# Nanobody replacements against a GNAT family acetyltransferase

Target, a GNAT family acetyltransferase from Lachnospiraceae: MMKAVRVTEEWQRAGVHYVRTQAMCLGFKIPLEGEFSDDTPEDEYILVMDGIYPVSTCRLHYLDEHTGKIERVATLESYRGKHYGQAGIIEAENWMREKGVTKIYINSRKAALGFYEKLGYTADFSQVSGSGEFECVMTEKELA

Starting nanobody, numbered sequentially along the chain: EVQLVESGGGLVQAGGSLRLSCVASGISIRFSSLAWYRQPPGNERDWVATISDRPIRYADSVKGRFTVSRDNAKNTLYLQMNSLEPEDTATYYCWDGDWLIWGQGTLVTVSS

All structures and binding outcomes here are computed, and none has been checked by experiment.

## The three binding loops

Q: How does predicted binding shift, if at all, with I27V/S52L/R54L?

A: It shifts sharply downward, and no reliable binding position emerges. In the starting nanobody, Ile27 rests on target Cys136, Ser52 grazes target Asp38, and Arg54 forms salt bridges with target Asp43 and Glu71. Leucine cannot supply that charge, though the replacements are not tested separately here.

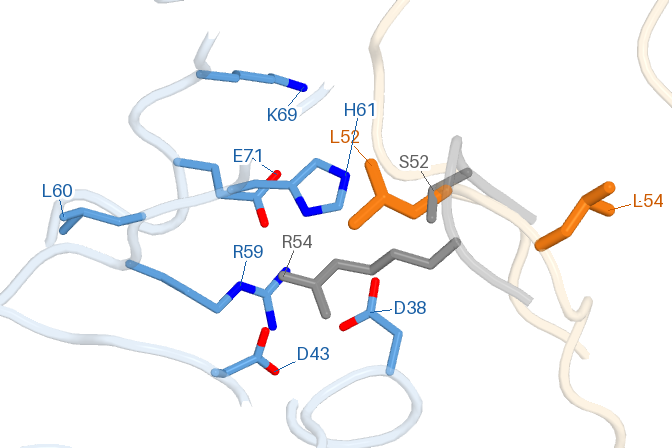
R54L and S52L overlaid on the parent complex near target Asp38, Asp43 and Glu71, with old side chains gray, new ones orange and target residues blue. Here and below, any dashes link polar atoms that lie close in one sampled model; a bond that most other predictions lack is treated as absent in the text.

Q: Would swapping the parent sequence for F31W/W99N/L100Y improve predicted binding?

A: No, it is a setback, and the binder shifts position. Trp31 keeps most of Phe31's contacts, and Tyr100 trades target Phe28 for Ile30 and Phe134. Asn99 hydrogen-bonds to target Asn107 and Ser129 but gives up tryptophan's broad packing, one possible cause of the decline.

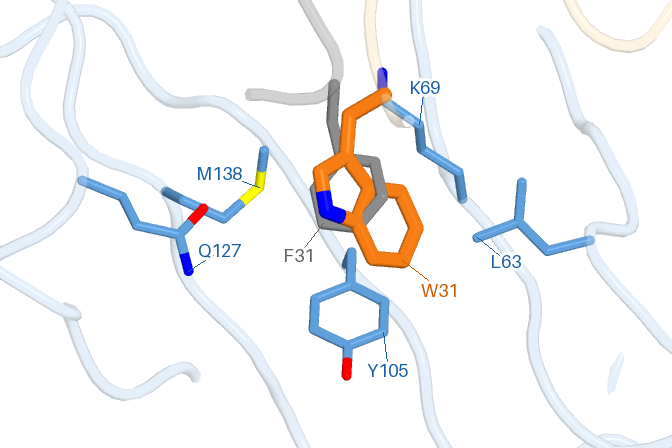
F31W among target Leu63, Lys69, Tyr105 and Met138.

Q: True or false: L100D is predicted to cost the binder some of its binding.

A: True, much is lost, and the model finds no convincing complex. Leu100 in CDR3 lies against target Met24 and Phe28, a hydrophobic patch that probably cannot repay the cost of stripping water from a carboxylate.

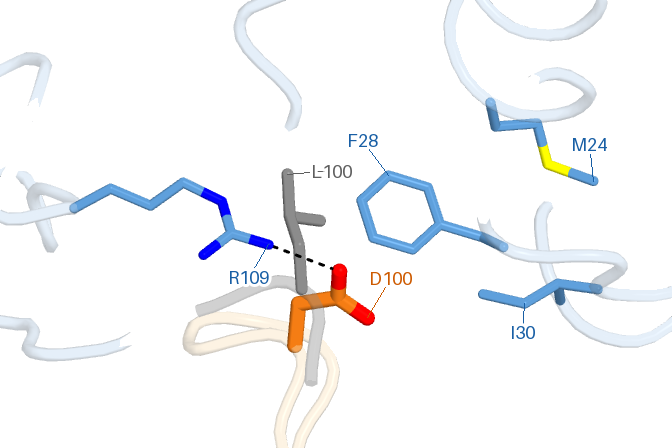
L100D near target Met24 and Phe28.

## The surface around target Asp38

Q: Which way, if any, does T50Y move predicted binding?

A: Downward. Thr50 in CDR2 hydrogen-bonds to target Ser37, whereas tyrosine bonds to Arg72 instead, still touching Asp38. Binder Val2, Ile27 and Ser28 lose packing elsewhere, suggesting that the bulky ring nudges the nanobody out of place.

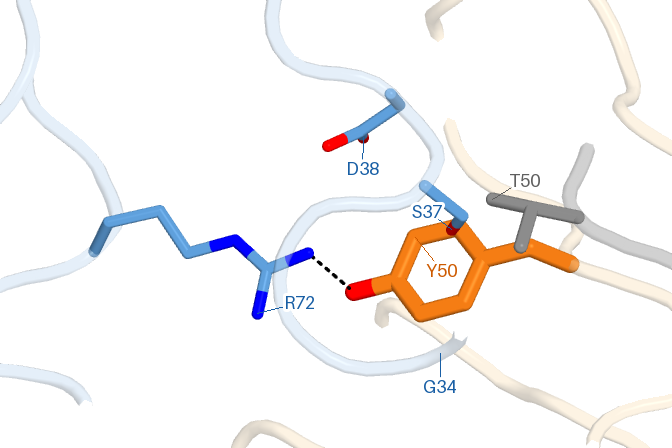
T50Y beside target Ser37, Asp38 and Arg72.

Q: Would R54E be a predicted improvement on the parent sequence?

A: No, it is a setback, with no dependable binding position. Glutamate brings a negative charge to the CDR2 site where arginine pairs with target Asp43 and Glu71, so those salt bridges cannot form.

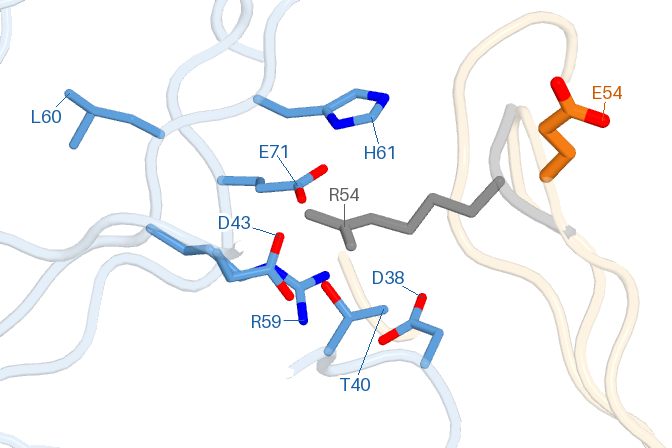
R54E overlaid on the parent complex near target Asp43, Arg59 and Glu71.

Q: True or false: S32N/S33M/G97H weakens modelled binding.

A: False; binding stays about level. Asn32 gains a hydrogen bond to target Asn107, Met33 exchanges serine's bond to target Asp38 for packing on Asp38 and Arg72, and His97 only brushes the target. Gains and losses may cancel, and the starting sequence remains the parent.

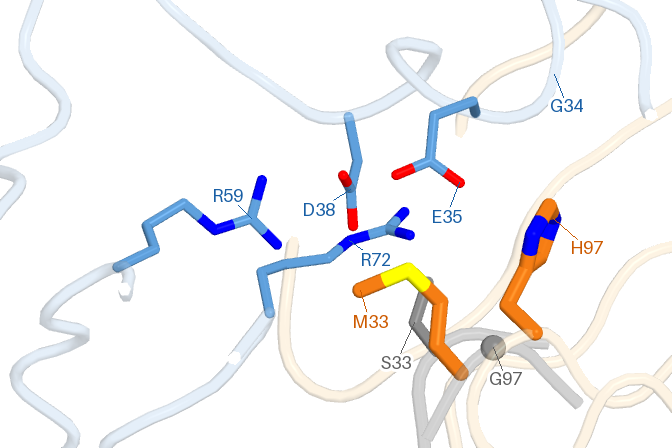
S33M and G97H near target Glu35, Asp38 and Arg72.

## CDR1 and its neighbors

Q: Does predicted binding shift with G26L?

A: It shifts upward, and G26L joins the parent sequence. The contacts do not explain why: Gly26 skims the target around Ser129 and Phe134, and Leu26 makes no lasting contact. Replacing a flexible glycine might steady CDR1.

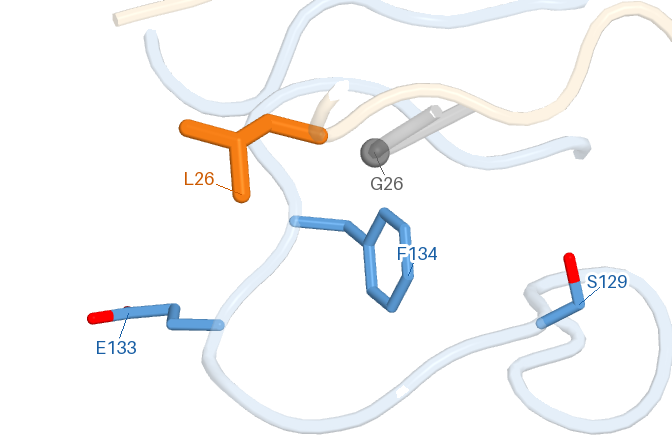
G26L near target Ser129, Glu133 and Phe134.

Q: Would exchanging the parent sequence for I27L/F31L/T50I improve predicted binding?

A: Yes, and all three replacements are carried forward. Leu27 touches target Cys136 more lightly than isoleucine does. Leu31 keeps the backbone bond to target Lys69 and packs on Tyr105 as well as Met138, while Ile50 trades the bond to target Ser37 for contact with Asp38. Binder Ser32 gains a bond to target Asn107. No single replacement can take the credit.

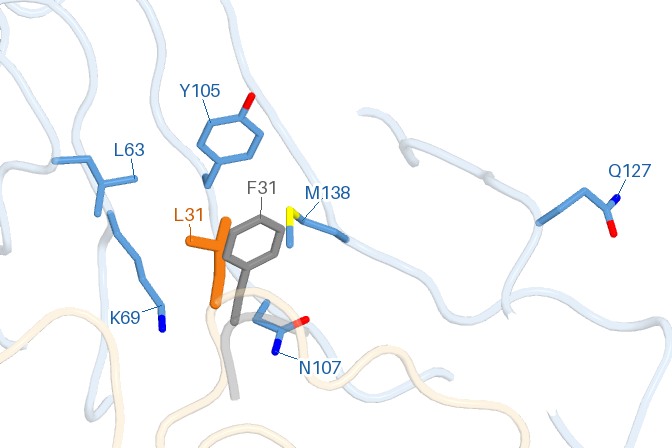
F31L among target Leu63, Lys69, Tyr105 and Met138.

## Contacts across CDR2 and the flanking loops

Q: True or false: L100I is expected to give up some binding.

A: True, and the loss is large. Isoleucine still meets target Met24 and Phe28 but loses leucine's contact with Arg109, and binder Trp95 and Trp102 let go of target Phe28. Shape apparently matters here along with hydrophobicity, since isoleucine branches closer to the backbone.

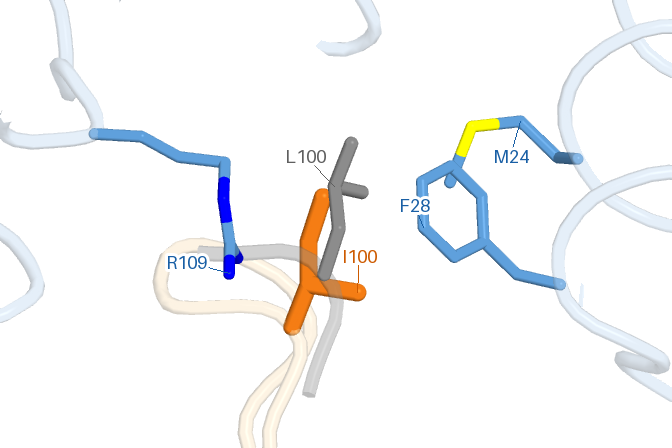
L100I beside target Met24, Phe28 and Arg109.

Q: What happens to predicted binding with L27V/S32F/R54S?

A: It falls steeply, and the binder docks differently. Val27 drifts from target Cys136, and Phe32 replaces serine's bond to target Asn107 with packing on Asn107 and Met138. Ser54 lies by target Tyr62 and Asp64, without arginine's salt bridges. Any of these might contribute.

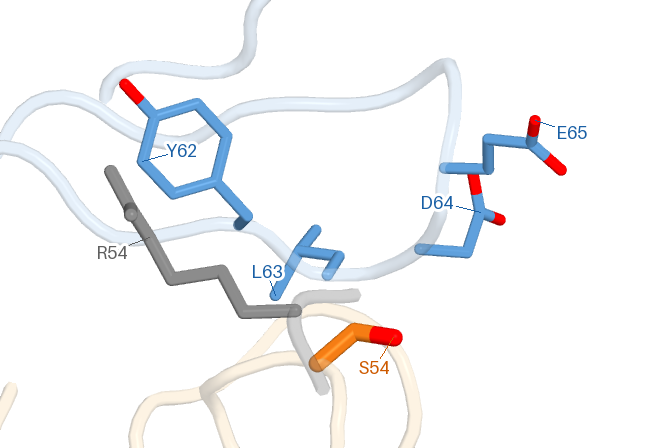
R54S in superimposed models, with target Tyr62, Leu63 and Asp64.

Q: Would adopting D53G improve modelled binding?

A: No, it is a major setback, leaving no reliable complex. Asp53 in CDR2 rests on target Leu63, a modest contact for so large an effect. Glycine may also loosen the loop that presents binder Arg54.

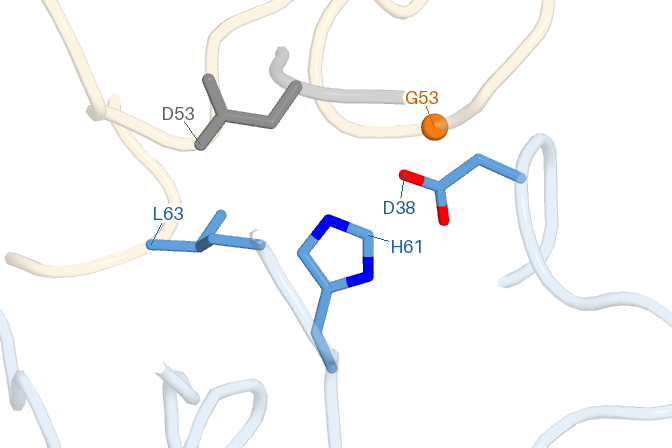
D53G overlaid on the parent complex near target His61 and Leu63.

Q: True or false: R54L on its own costs predicted binding.

A: True, a great deal. The binder resettles with Leu54 against target Leu63 and Asp64, its backbone bonded to Tyr62. This packing apparently cannot replace arginine's salt bridges and its bond to the backbone of target Asp38.

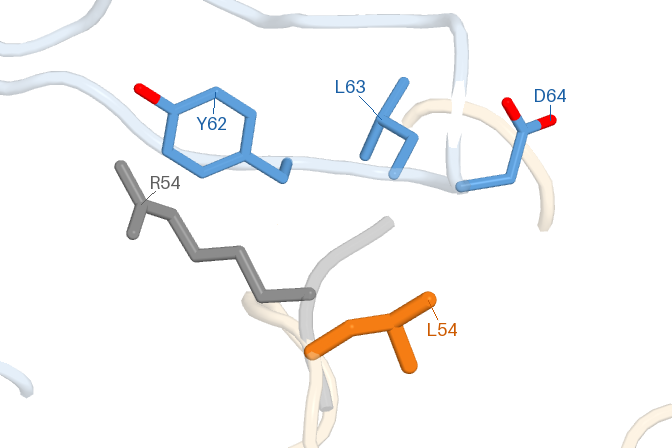
R54L in superimposed models, with target Tyr62, Leu63 and Asp64.

Q: How does predicted binding respond to R54S alone?

A: It drops sharply, again with altered docking. Ser54 sits by target Tyr62 and Asp64, away from Asp43 and Glu71. A short, neutral hydroxyl seems no substitute for arginine, and this replacement could by itself account for the L27V/S32F/R54S result.

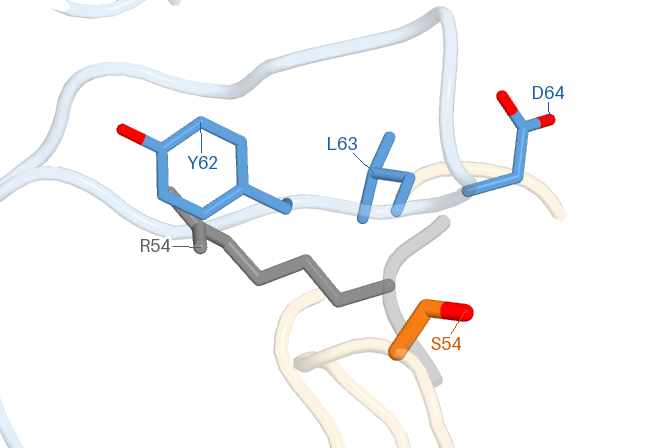
R54S in superimposed models, beside target Tyr62, Leu63 and Asp64.

Q: Would L31V/S32N/D98W be a predicted step up from the parent sequence?

A: No, it is a severe setback, with no credible placement on the target. Valine shortens the side chain facing target Tyr105 and Met138, asparagine alters a hydrogen-bond partner of target Asn107, and tryptophan removes Asp98's salt bridge to target Lys69. Their individual effects are unresolved.

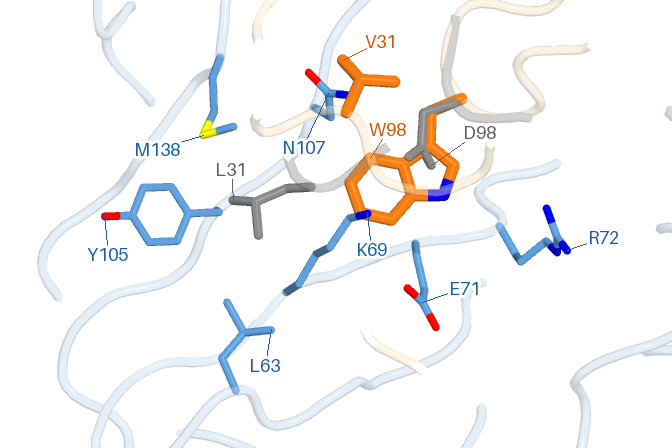
D98W and L31V overlaid on the parent complex near target Lys69, Tyr105 and Asn107.

Q: True or false: R54Y sacrifices some modelled binding.

A: True, much of it. The binder relocates, putting Tyr54 against target Tyr62, Asp64 and Glu65. Even a large side chain able to hydrogen-bond falls short, which suggests that arginine's positive charge and reach hold CDR2 in place.

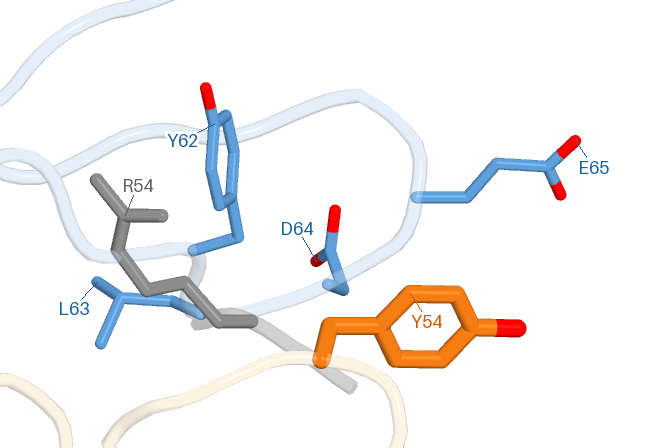
R54Y in superimposed models, with target Tyr62, Asp64 and Glu65.

## The surface around target Asn107

Q: Where does W99Y take predicted binding?

A: Upward, so W99Y enters the parent sequence. Trp99 in CDR3 covers target Ser108, Arg109, Lys110 and Cys136. Tyrosine gives up Lys110 but adds Asn107 and Val137, hydrogen-bonding to Asn107 and, through a backbone bond, to Arg109. Binder Leu26 also gains a backbone bond with target Glu135. The smaller ring with its polar tip probably fits more closely.

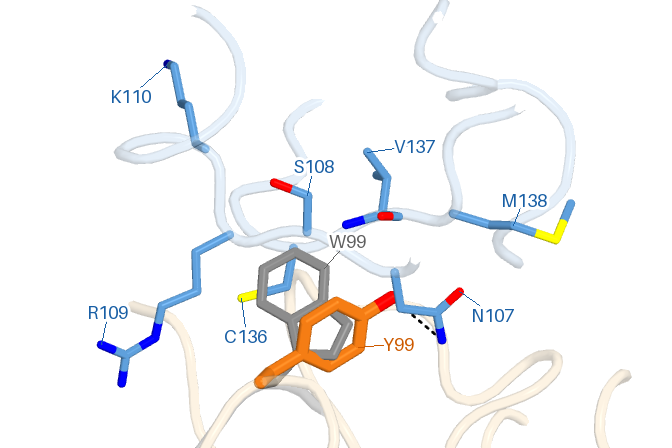
W99Y among target Asn107, Arg109, Cys136 and Val137.

Q: Would switching to L31I strengthen predicted binding?

A: No, it is a large setback. Ile31 keeps leucine's contacts with target Lys69, Tyr105 and Met138 but loses Leu63, and binder Arg30 and Tyr99 lose their bonds to target Asn107. Branching beside the backbone may disturb how CDR1 sits.

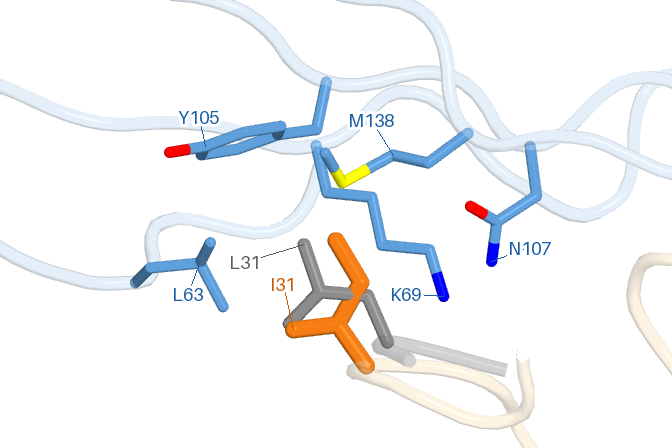
L31I among target Leu63, Tyr105, Asn107 and Met138.

Q: True or false: Y99R costs the binder predicted binding.

A: True, and heavily. Arginine keeps only the packing on target Cys136, losing tyrosine's bonds to Asn107 and Arg109, and binder Leu26 loses its bond with target Glu135. A flexible, positive side chain beside target Arg109 seems a poor stand-in for an aromatic ring.

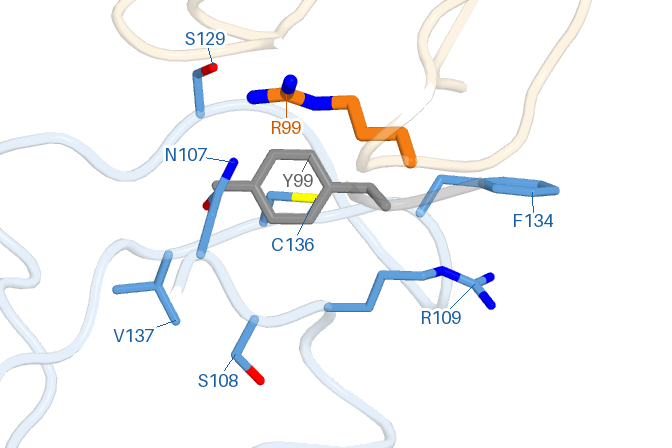
Y99R near target Asn107, Arg109 and Cys136.

## What this target wants from a binder

The best design overall carries G26L/I27L/F31L/T50I/W99Y. It is predicted to bind far better than the start, with a confidently modelled interface.

Its sequence: EVQLVESGGGLVQAGGSLRLSCVASLLSIRLSSLAWYRQPPGNERDWVAIISDRPIRYADSVKGRFTVSRDNAKNTLYLQMNSLEPEDTATYYCWDGDYLIWGQGTLVTVSS

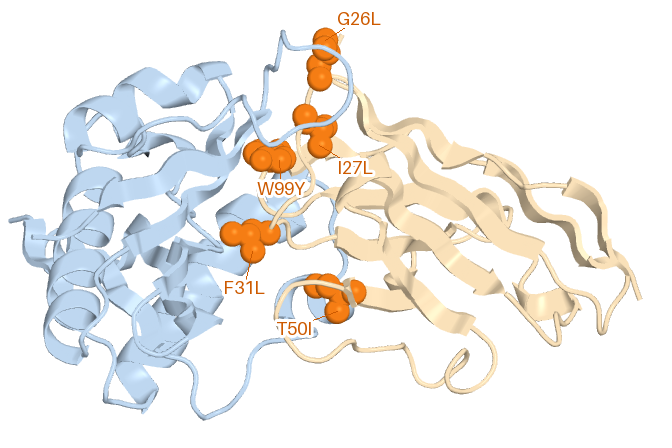
The final complex, with the target pale blue, the binder pale orange and side chains differing from the start as orange spheres.

The predictions favor arginine at binder position 54, paired with target Asp43 and Glu71, and Asp53 kept beside it. In CDR3 they favor Tyr99 against target Asn107 and Cys136, and Leu100 on target Met24 and Phe28. In CDR1 they favor leucine at 26, and leucine over isoleucine at 31, facing target Leu63, Tyr105 and Met138. Leu27 and Ile50 are supported only as part of a combination.

Binder Asp98's salt bridge to target Lys69 and the aromatic packing of binder Tyr37, Trp47 and Trp95 along the target from Phe28 to Ser37 also carry the modelled interface, though none is tested alone.

The predictions argue against removing the positive charge at 54, and against glycine at 53, tyrosine at 50, arginine at 99 and aspartate at 100. They also disfavor isoleucine at 31 or 100, where side-chain shape appears to matter even between isomers.